Student: What is the target, and where is its site?

Tutor: It is a UspA domain-containing protein from Okeania hirsuta, possibly just one domain. The site spans helices, strands and loops, mixing hydrophobic and polar side chains. Structures and binding outcomes here are model predictions, so experiments might disagree.

Student: The target sequence is: MKNILVPTDFSDYSEYALQAAIKFARKISGQIYLYHRIHLHPDWNIFTDEEKACHPNLLKKEEEMMAEFSKVIDRNMHSGFVSTPFILLEI

The binder, a nanobody, starts as: QVQLVESGGGLVQAGGSLRLSCAASGITVSRYIMAWYRQDPGKQRALVARIFLNGNTYYDDSVKGRFTISRDNAKNTVHLQMNSLKPEDTAVYYCNAIGFYYPENYWGQGTQVTVSS

Predicted complex (target, then binder):
């Protein structure tokens, strides 16, 4: 299965790029990874829930980003392709 | 080794209910974007429901109000409660886990749901 990384900044232009990528993925039976880079704690992906609770501003940042992904995915889900957010953590 | 195992499928009359379960090993379901897909005969897999790390959910319009995705972190399982089933809901249902921090993608082997008139 071929994986296609599509960056988004949640703008209309990035969504047009996503729609073009969906058309291409349909042709090759590929899977789309929708991706957005944000700055969180370097160890965020290995923190326990208790450790994350010590950083309420970062939790809020992550929650807001999740809401934006949900909107973009919802608008494009009728296309029948897997679409997934993925975050690059700042070092 | 990551493994997703679906269960709870079967034959049910229209209007009935089923509860699908996805047991995960090798991953912690609270750290992944979990989803249910279904595949109609002769068609591509289509997203049915998704649950994000923060608990936000998405449903395809054809199942809104009838299906509920949920996560049981203690049992490391994801469920799909399927109510008011229609013949159109007949499909193979797949559990899916997608990495949020890294591009990981895991699928189960599927469970058949058949809704008779």
């Amino acid at each position: 299965m071929k994986n296609i990384l599509v960056p988004t900044d949640f703008s209309d232009y990035s969504e047009y790029a996503l729609q073009a990528a969906i058309k291409f993925a349909r042709k090759i039976s590929g899977q789309i990874y929708l991706y957005h880079r944000i700055h969180l704690h370097p160890d965020w992906n290995i923190f326990t829930d208790e450790e994350k609770a010590c950083h309420p501003n970062l939790l809020k940042k992550e929650e807001e980003m999740m809401a934006e992904f949900s909107k973009v995915i919802d608008r494009n889900m009728h296309s029948g392709f897997v679409s997934t957010p993925f975050i690059l953590l700042e070092i | 080794q990551v493994q997703l195992v679906e269960s709870g499928g079967g034959l049910v009359q229209a209007g009935g209910s089923l509860r699908l379960s996805c047991a995960a090993s090798g991953i912690t379901v609270s750290r992944y974007i979990m989803a249910w897909y279904r595949q109609d005969p002769g068609k591509q897999r289509a997203l049915v429901a998704r649950i994000f790390l923060n608990g936000n959910t998405y449903y395809d319009d054809s199942v809104k109000g009838r299906f509920t995705i949920s996560r049981d972190n203690a049992k490391n399982t994801v469920h799909l409660q399927m109510n008011s089933l229609k013949p159109e809901d007949t499909a193979v249902y797949y559990c899916n886990a997608i990495g949020f921090y890294y591009p990981e993608n895991y699928w189960g082997q599927g469970t058949q749901v058949t809704v008779s008139s």

Numbering runs sequentially along each chain, with no antibody scheme, and the best design so far is the baseline. Is predicted binding lower or higher after the binder swaps Pro103Leu and Glu104Trp?

Tutor: Lower. These CDR3 swaps remove a rigid proline and a negative charge. Neither the start nor the mutant has a reliable pose, so contacts offer no explanation. The start remains the baseline.

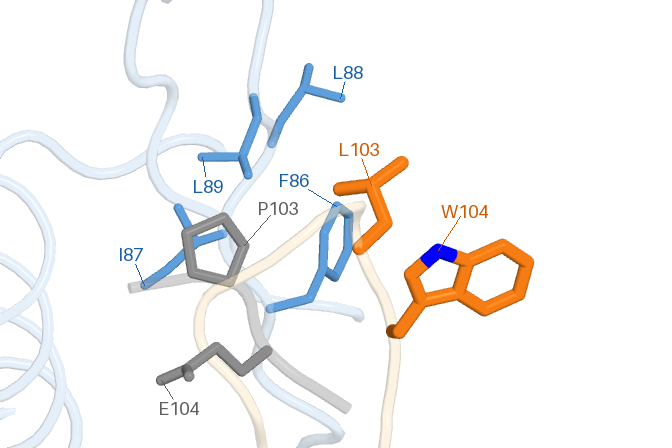
Pro103Leu and Glu104Trp near target Phe86 to Leu89, with the old binder overlaid on the new pose, old side chains gray, new ones orange and target residues blue. Dashes in these pictures mark polar contacts in a single prediction; the text counts only contacts that most of the models share.

Student: Briefly, Gly99Lys in CDR3 and binding?

Tutor: It is predicted to impair it, and is dropped. A long, charged side chain may be awkward where glycine had none, but the pose is too uncertain to tell.

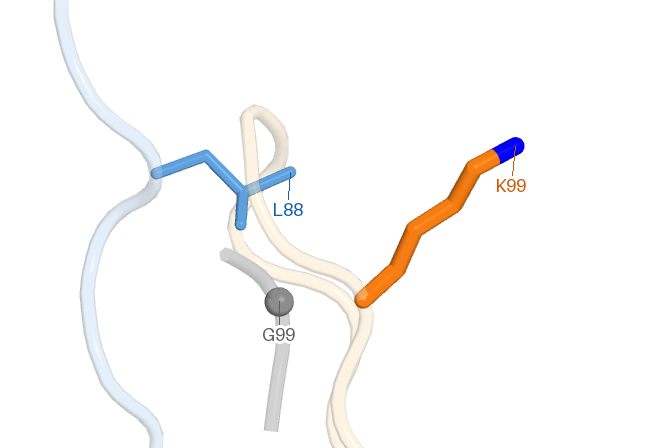
Gly99Lys with target Leu88.

Student: Do Leu53Pro and Pro103Leu leave predicted binding better or worse than the baseline?

Tutor: About equal, so neither is kept. The mutant does settle enough to show Leu103 against target Tyr33 and Phe86, while Pro53 in CDR2 makes no consistent contact.

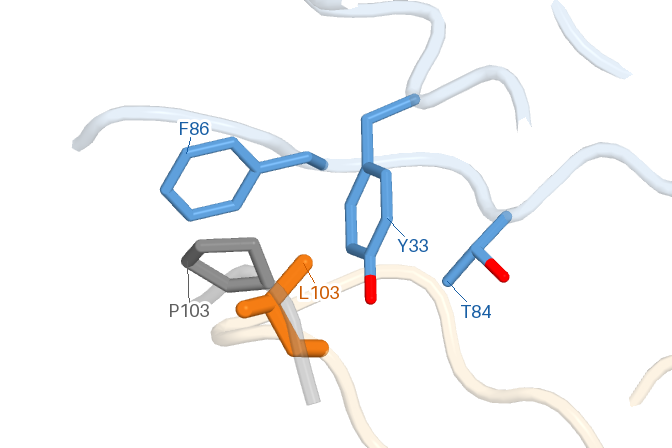
Pro103Leu with target Tyr33, Thr84 and Phe86.

Student: Are Gly99Tyr and Phe100Leu expected to enhance or reduce affinity?

Tutor: They are expected to do neither. CDR3 gains one aromatic ring and loses another, the placement stays uncertain, and the baseline stands.

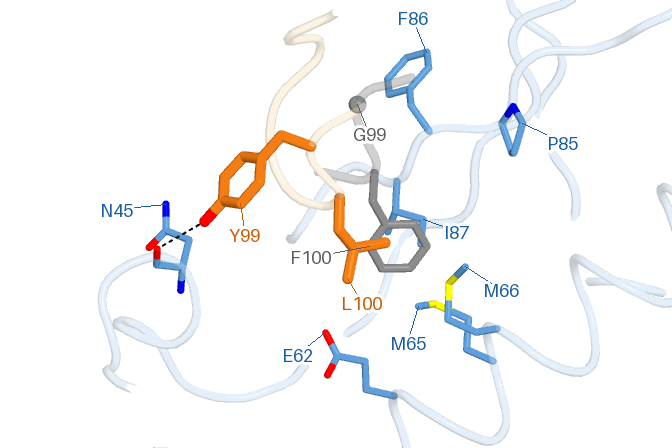
Gly99Tyr and Phe100Leu with target Glu62, Met66, Phe86 and Ile87.

Student: Which way does binding move with Tyr58Leu and Tyr101Ser?

Tutor: Downward, in the prediction. CDR2 and CDR3 each lose a tyrosine, and with no trustworthy pose I can't blame either swap. Both are discarded.

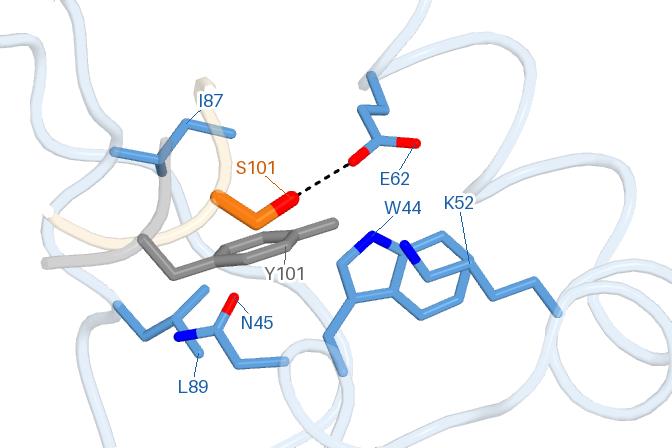
Tyr101Ser with target Trp44, Asn45, Lys52 and Glu62.

Student: Is predicted binding lower or higher after Tyr58Ile alone?

Tutor: Higher, and this becomes the baseline. A defined pose emerges, with Ile58 resting on target Ser70, Ile73, Asp74 and Met77. A compact aliphatic side chain probably fits this partly greasy helix face better than a long phenol does.

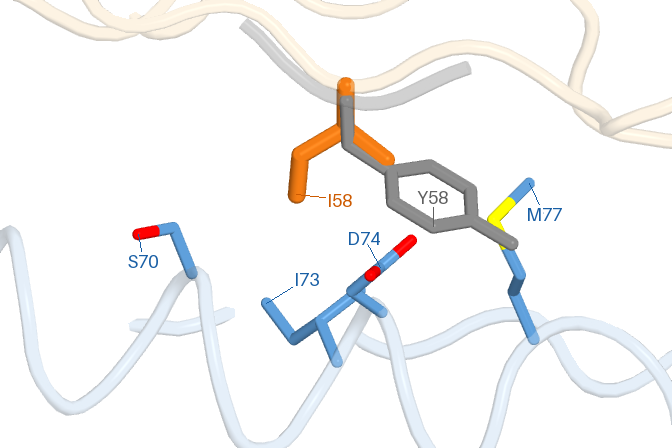
Tyr58Ile with target Ser70, Ile73, Asp74 and Met77.

Student: What do Leu53Phe and Tyr101Phe do to binding?

Tutor: They are predicted to impair it, and are dropped. In the baseline, Leu53 lies against target Met66, while Tyr101 rests on target Trp44 and Asn45 and hydrogen-bonds to target Lys52 and Glu62. The mutant's pose is unreliable. Phenylalanine lacks the hydroxyl for those bonds, though the bulkier residue 53 could also matter.

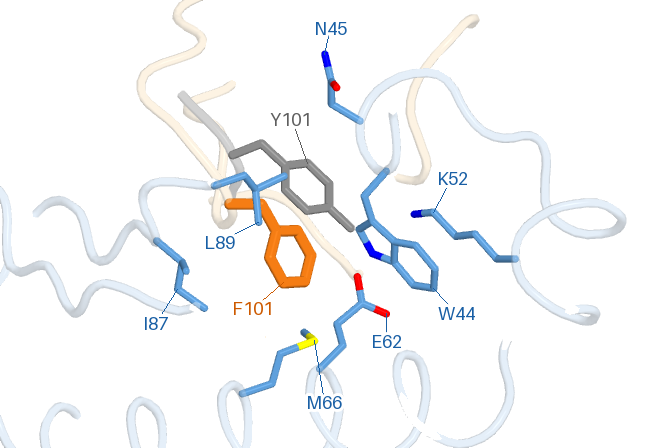
Tyr101Phe with target Trp44, Asn45, Lys52 and Glu62.

Student: Does Asn105Asp leave binding better or worse?

Tutor: Neither; predicted binding looks about equal, so Asn105 stays. Both versions of this CDR3 residue only graze target Gln31 and Tyr33. Contacts appear elsewhere, including a hydrogen bond from binder Arg50 to the backbone of target Ser83, without a net benefit.

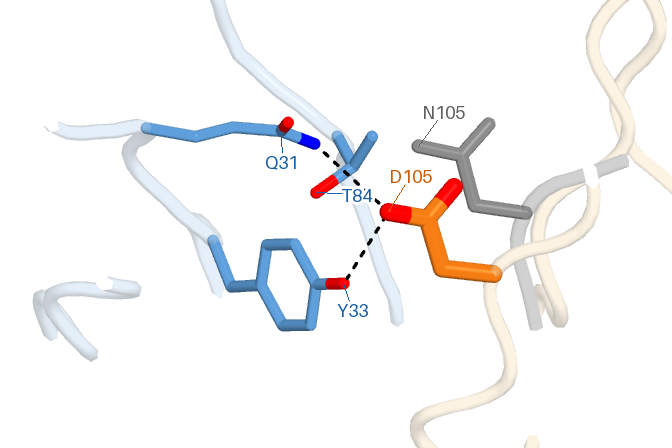
Asn105Asp with target Gln31, Tyr33 and Thr84.

Student: Is Tyr102Ala expected to enhance or reduce affinity?

Tutor: It is expected to do neither, and the baseline holds. Tyr102 packs against and hydrogen-bonds to target Asn45, whereas alanine just brushes target Phe86 and Ile87. Binder Pro103 gains contact with target Phe86, while CDR2 loses contacts with target Glu63 and Met66. The tyrosine seems dispensable.

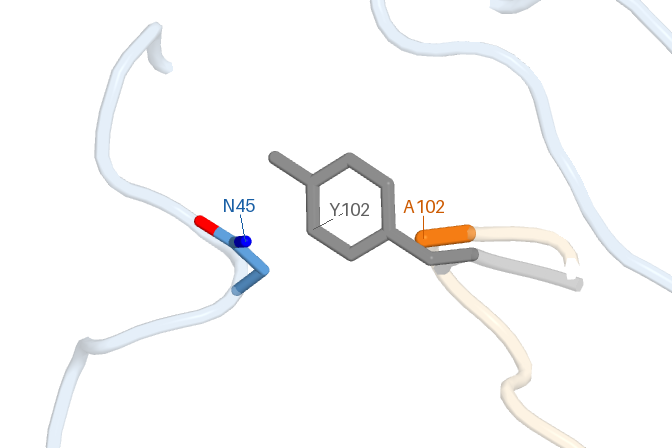
Tyr102Ala with target Asn45.

Student: In which direction do Arg31Lys and Phe52Tyr move binding?

Tutor: Downward, as modelled, so both are left behind. Arg31 in CDR1 hydrogen-bonds to the backbone of target Phe47, despite the like charge of target Lys52 nearby. Phe52 in CDR2 lies on target Met66, Ser70 and Ile73. The mutant loses its clear pose, perhaps because lysine is shorter or because a hydroxyl suits that largely nonpolar patch poorly.

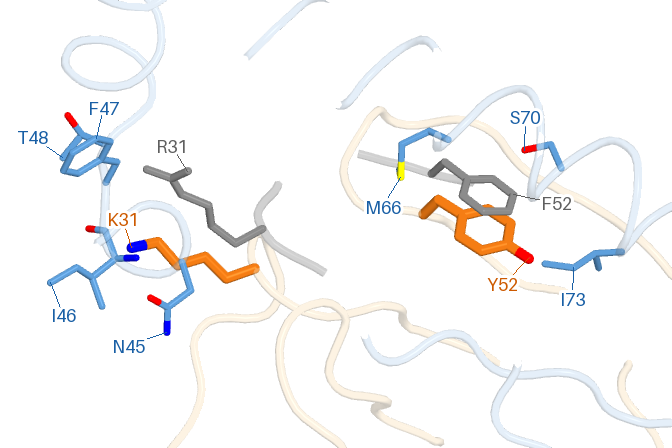
Arg31Lys and Phe52Tyr with target Phe47, Met66, Ser70 and Ile73.

Student: Is predicted binding lower or higher after Tyr101Trp?

Tutor: Lower, with no dependable pose, so Tyr101 stays. This single swap shows that an aromatic ring alone is not enough. The larger indole presumably cannot reproduce tyrosine's fit on target Trp44 and its hydrogen bonds to target Lys52 and Glu62.

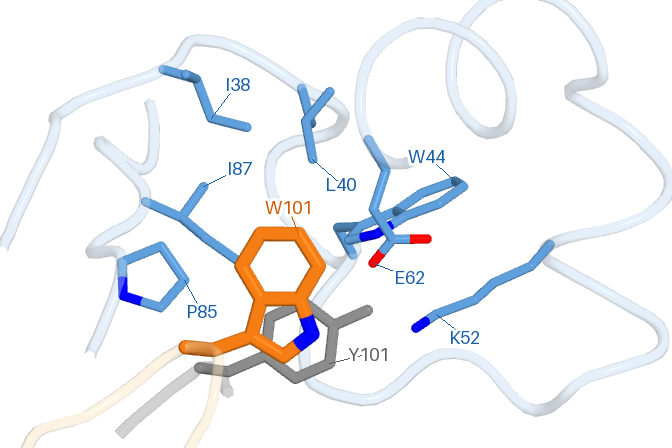
Tyr101Trp with target Trp44, Lys52, Glu62 and Ile87.

Student: Briefly, Gly99Ile with Tyr101Gln?

Tutor: They are predicted to impair binding severely, and are dropped. Gly99 skims target Thr84, Pro85 and Phe86, where a branched side chain may not fit. Glutamine can hydrogen-bond but has no ring to lay on target Trp44. Either could explain why the pose becomes uncertain.

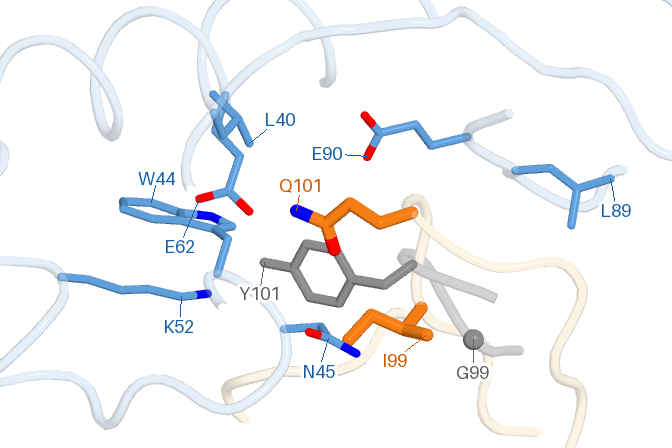
Gly99Ile and Tyr101Gln with target Trp44, Asn45, Lys52 and Glu62.

Student: Do Phe100Met and Tyr101Phe leave binding better or worse?

Tutor: Far worse, by prediction, and the baseline stays. Phe100 nestles against target Glu62, Met66 and Ile87, and its backbone hydrogen-bonds to that of target Ile87. Losing this ring and the neighbouring hydroxyl together may loosen CDR3's hold; the mutant has no settled placement.

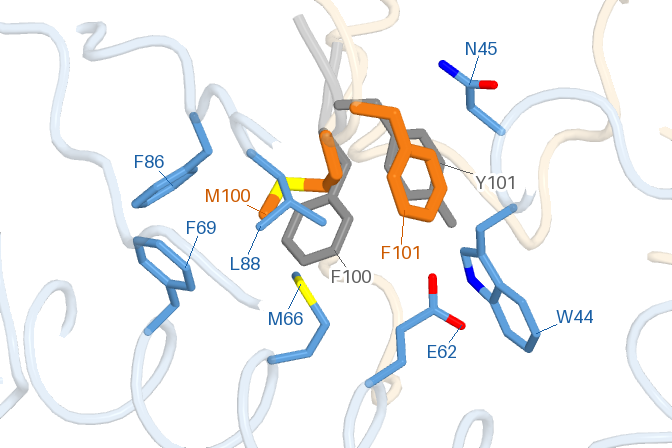
Phe100Met and Tyr101Phe with target Trp44, Glu62, Met66 and Phe69.

Student: Are Phe100Tyr and Tyr102Arg expected to enhance or reduce affinity?

Tutor: They are expected to reduce it, so neither is kept, and the pose is again unreliable. Tyr100 brings a hydroxyl to the position beside target Met66 and Ile87, and Arg102 replaces the ring on target Asn45 with a charge. Alanine is tolerated at 102, but arginine need not be, so both remain suspects.

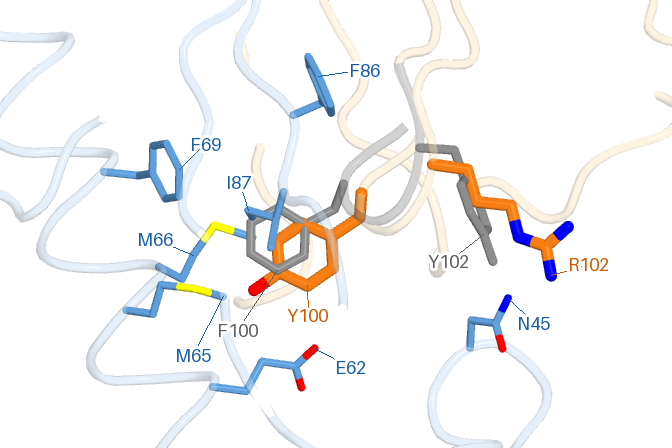
Phe100Tyr and Tyr102Arg with target Asn45, Glu62, Met66 and Ile87.

Student: Which way does binding go with Arg50Met and Tyr102Ala?

Tutor: Sharply upward in the prediction, giving a new baseline. Arg50 in CDR2 hardly reaches target Ile73 and Ser83, whereas Met50 packs against that isoleucine. Ala102 again gives up target Asn45. Binder Phe52, Pro103 and Asn105 gain contacts with target Phe69, Phe86 and Tyr33, respectively. Since Tyr102Ala alone is neutral, Met50 looks responsible, possibly with alanine's help. It may spare the cost of burying a charge beside a hydrophobic surface.

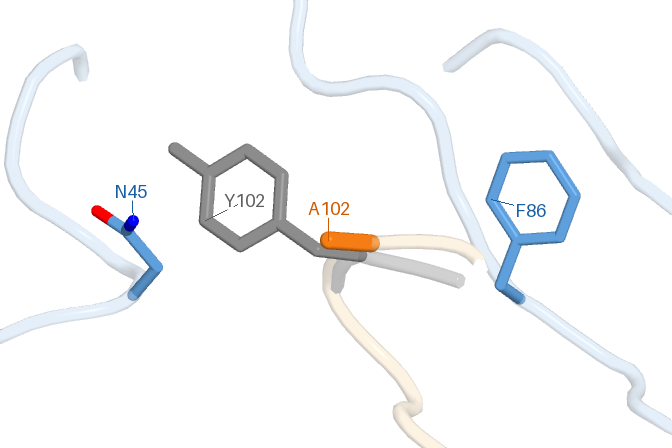
Tyr102Ala with target Asn45 and Phe86.

Student: Is predicted binding lower or higher after Asn54Ser and Tyr101Lys?

Tutor: Much lower, and both are rejected. Asn54 in CDR2 rests on target Met66, which serine scarcely reaches. Lys101 only brushes target Asn45 and Leu89, losing tyrosine's packing and both hydrogen bonds. The binder shifts, and its Phe100 leaves target Phe69. A positive charge near target Lys52 may add to the damage.

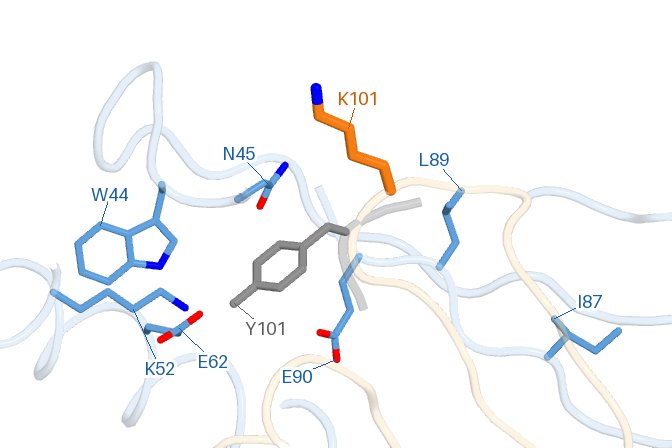
Tyr101Lys with target Trp44, Asn45, Lys52 and Glu62.

Student: What about Ile33Arg with Gly99Phe?

Tutor: They are predicted to impair binding greatly, so the baseline stands. Binder residue 33, in CDR1, trades contact with target Pro85 for Thr84. Phe99 reaches target Asn45, while binder Phe100 loses target Glu62. Even a new salt bridge from binder Lys64 to target Asp74 does not compensate. The added bulk may disturb the fit around target Pro85.

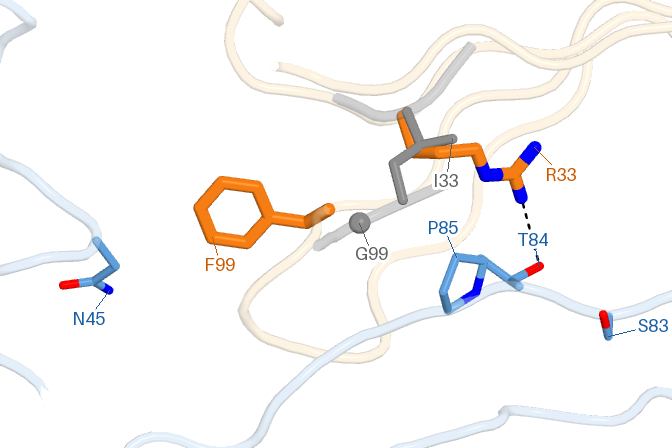
Ile33Arg and Gly99Phe with target Asn45, Ser83, Thr84 and Pro85.

Student: Do Ile58Leu and Gly99Ser leave binding better or worse?

Tutor: Better, as predicted, and both join the baseline. Leu58 keeps target Ser70 and Ile73 and exchanges Asp74 for Met77, plausibly a better partner for a hydrocarbon side chain. Ser99, like glycine, makes only glancing contact with target Phe86. Binder Ile33 and Asn105 lose some packing, and neither swap can be credited alone.

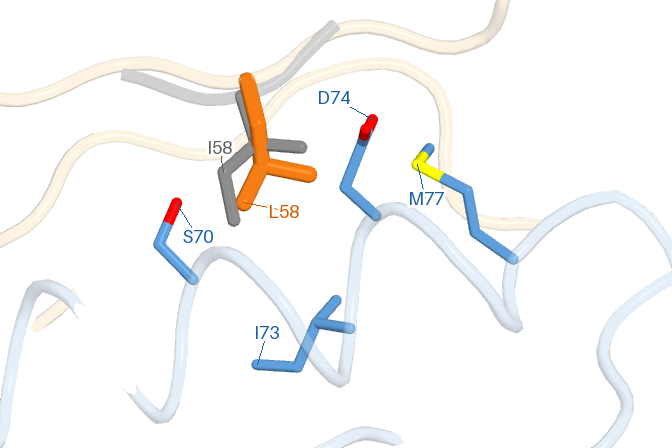
Ile58Leu with target Ser70, Ile73, Asp74 and Met77.

Student: Are Asn54Val and Tyr101Phe expected to enhance or reduce affinity?

Tutor: They are expected to reduce it greatly, and are dropped. Phe101 still sits on target Trp44 and Asn45, but the hydrogen bonds to target Lys52 and Glu62 vanish. That points to the hydroxyl, although Val54 also loses close contact with target Met66, and binder Phe52 leaves target Phe69.

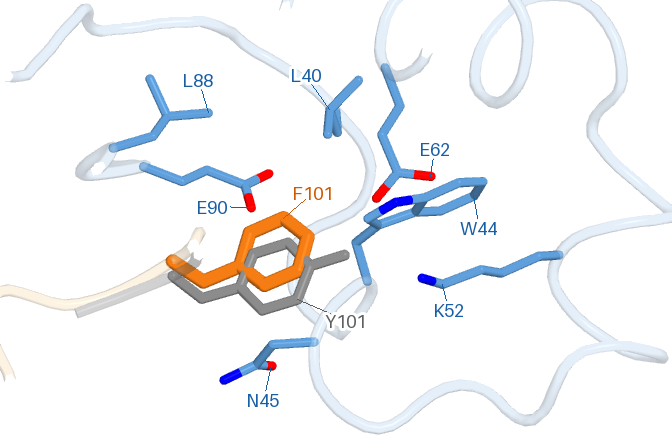
Tyr101Phe with target Trp44, Asn45, Lys52 and Glu62.

Student: Which design comes out best overall?

Tutor: The one carrying Arg50Met, Tyr58Leu, Gly99Ser and Tyr102Ala. It has a confidently modelled interface and is predicted to bind far better than the start.

Its sequence is: QVQLVESGGGLVQAGGSLRLSCAASGITVSRYIMAWYRQDPGKQRALVAMIFLNGNTLYDDSVKGRFTISRDNAKNTVHLQMNSLKPEDTAVYYCNAISFYAPENYWGQGTQVTVSS

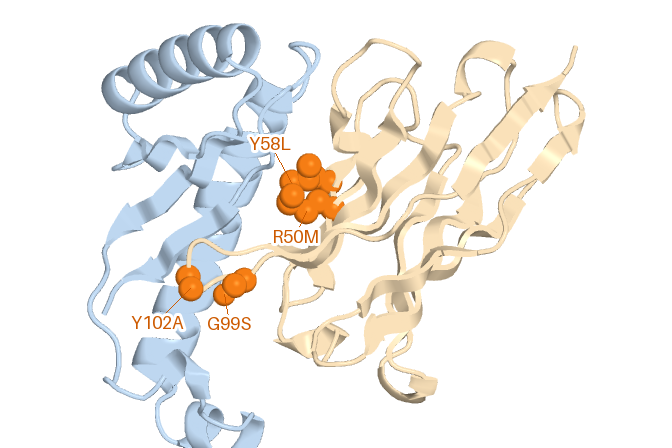
The whole final complex, with the target pale blue, the binder pale orange and side chains that differ from the start as orange spheres.

Student: So what does this target want from a binder?

Tutor: The predictions favor hydrophobic cover for the target helix running from Met66 to Met77. That means leucine or isoleucine at binder position 58 and methionine rather than arginine at 50. Binder Phe52, Leu53 and Asn54 gather on target Met66, while framework Leu47 and Asp60 meet target Met77.

In CDR3 they favor Phe100 against target Glu62, Met66, Phe69 and Ile87, and especially Tyr101, which packs on target Trp44 and Asn45 and hydrogen-bonds to target Lys52 and Glu62. Every mutant replacing that tyrosine is predicted to bind worse, though only tryptophan is tried alone. Small residues suffice at binder positions 99 and 102. Binder Pro103 covers target Tyr33 and Phe86, while binder Asn105 and Arg31 hydrogen-bond to target Gln31 and the Phe47 backbone, respectively.

They argue against replacing Tyr101 or putting lysine at 99. More tentatively, since the evidence comes from paired swaps, they disfavor other bulky residues at 99, arginine at 33, and added hydroxyls on binder Phe52 or Phe100.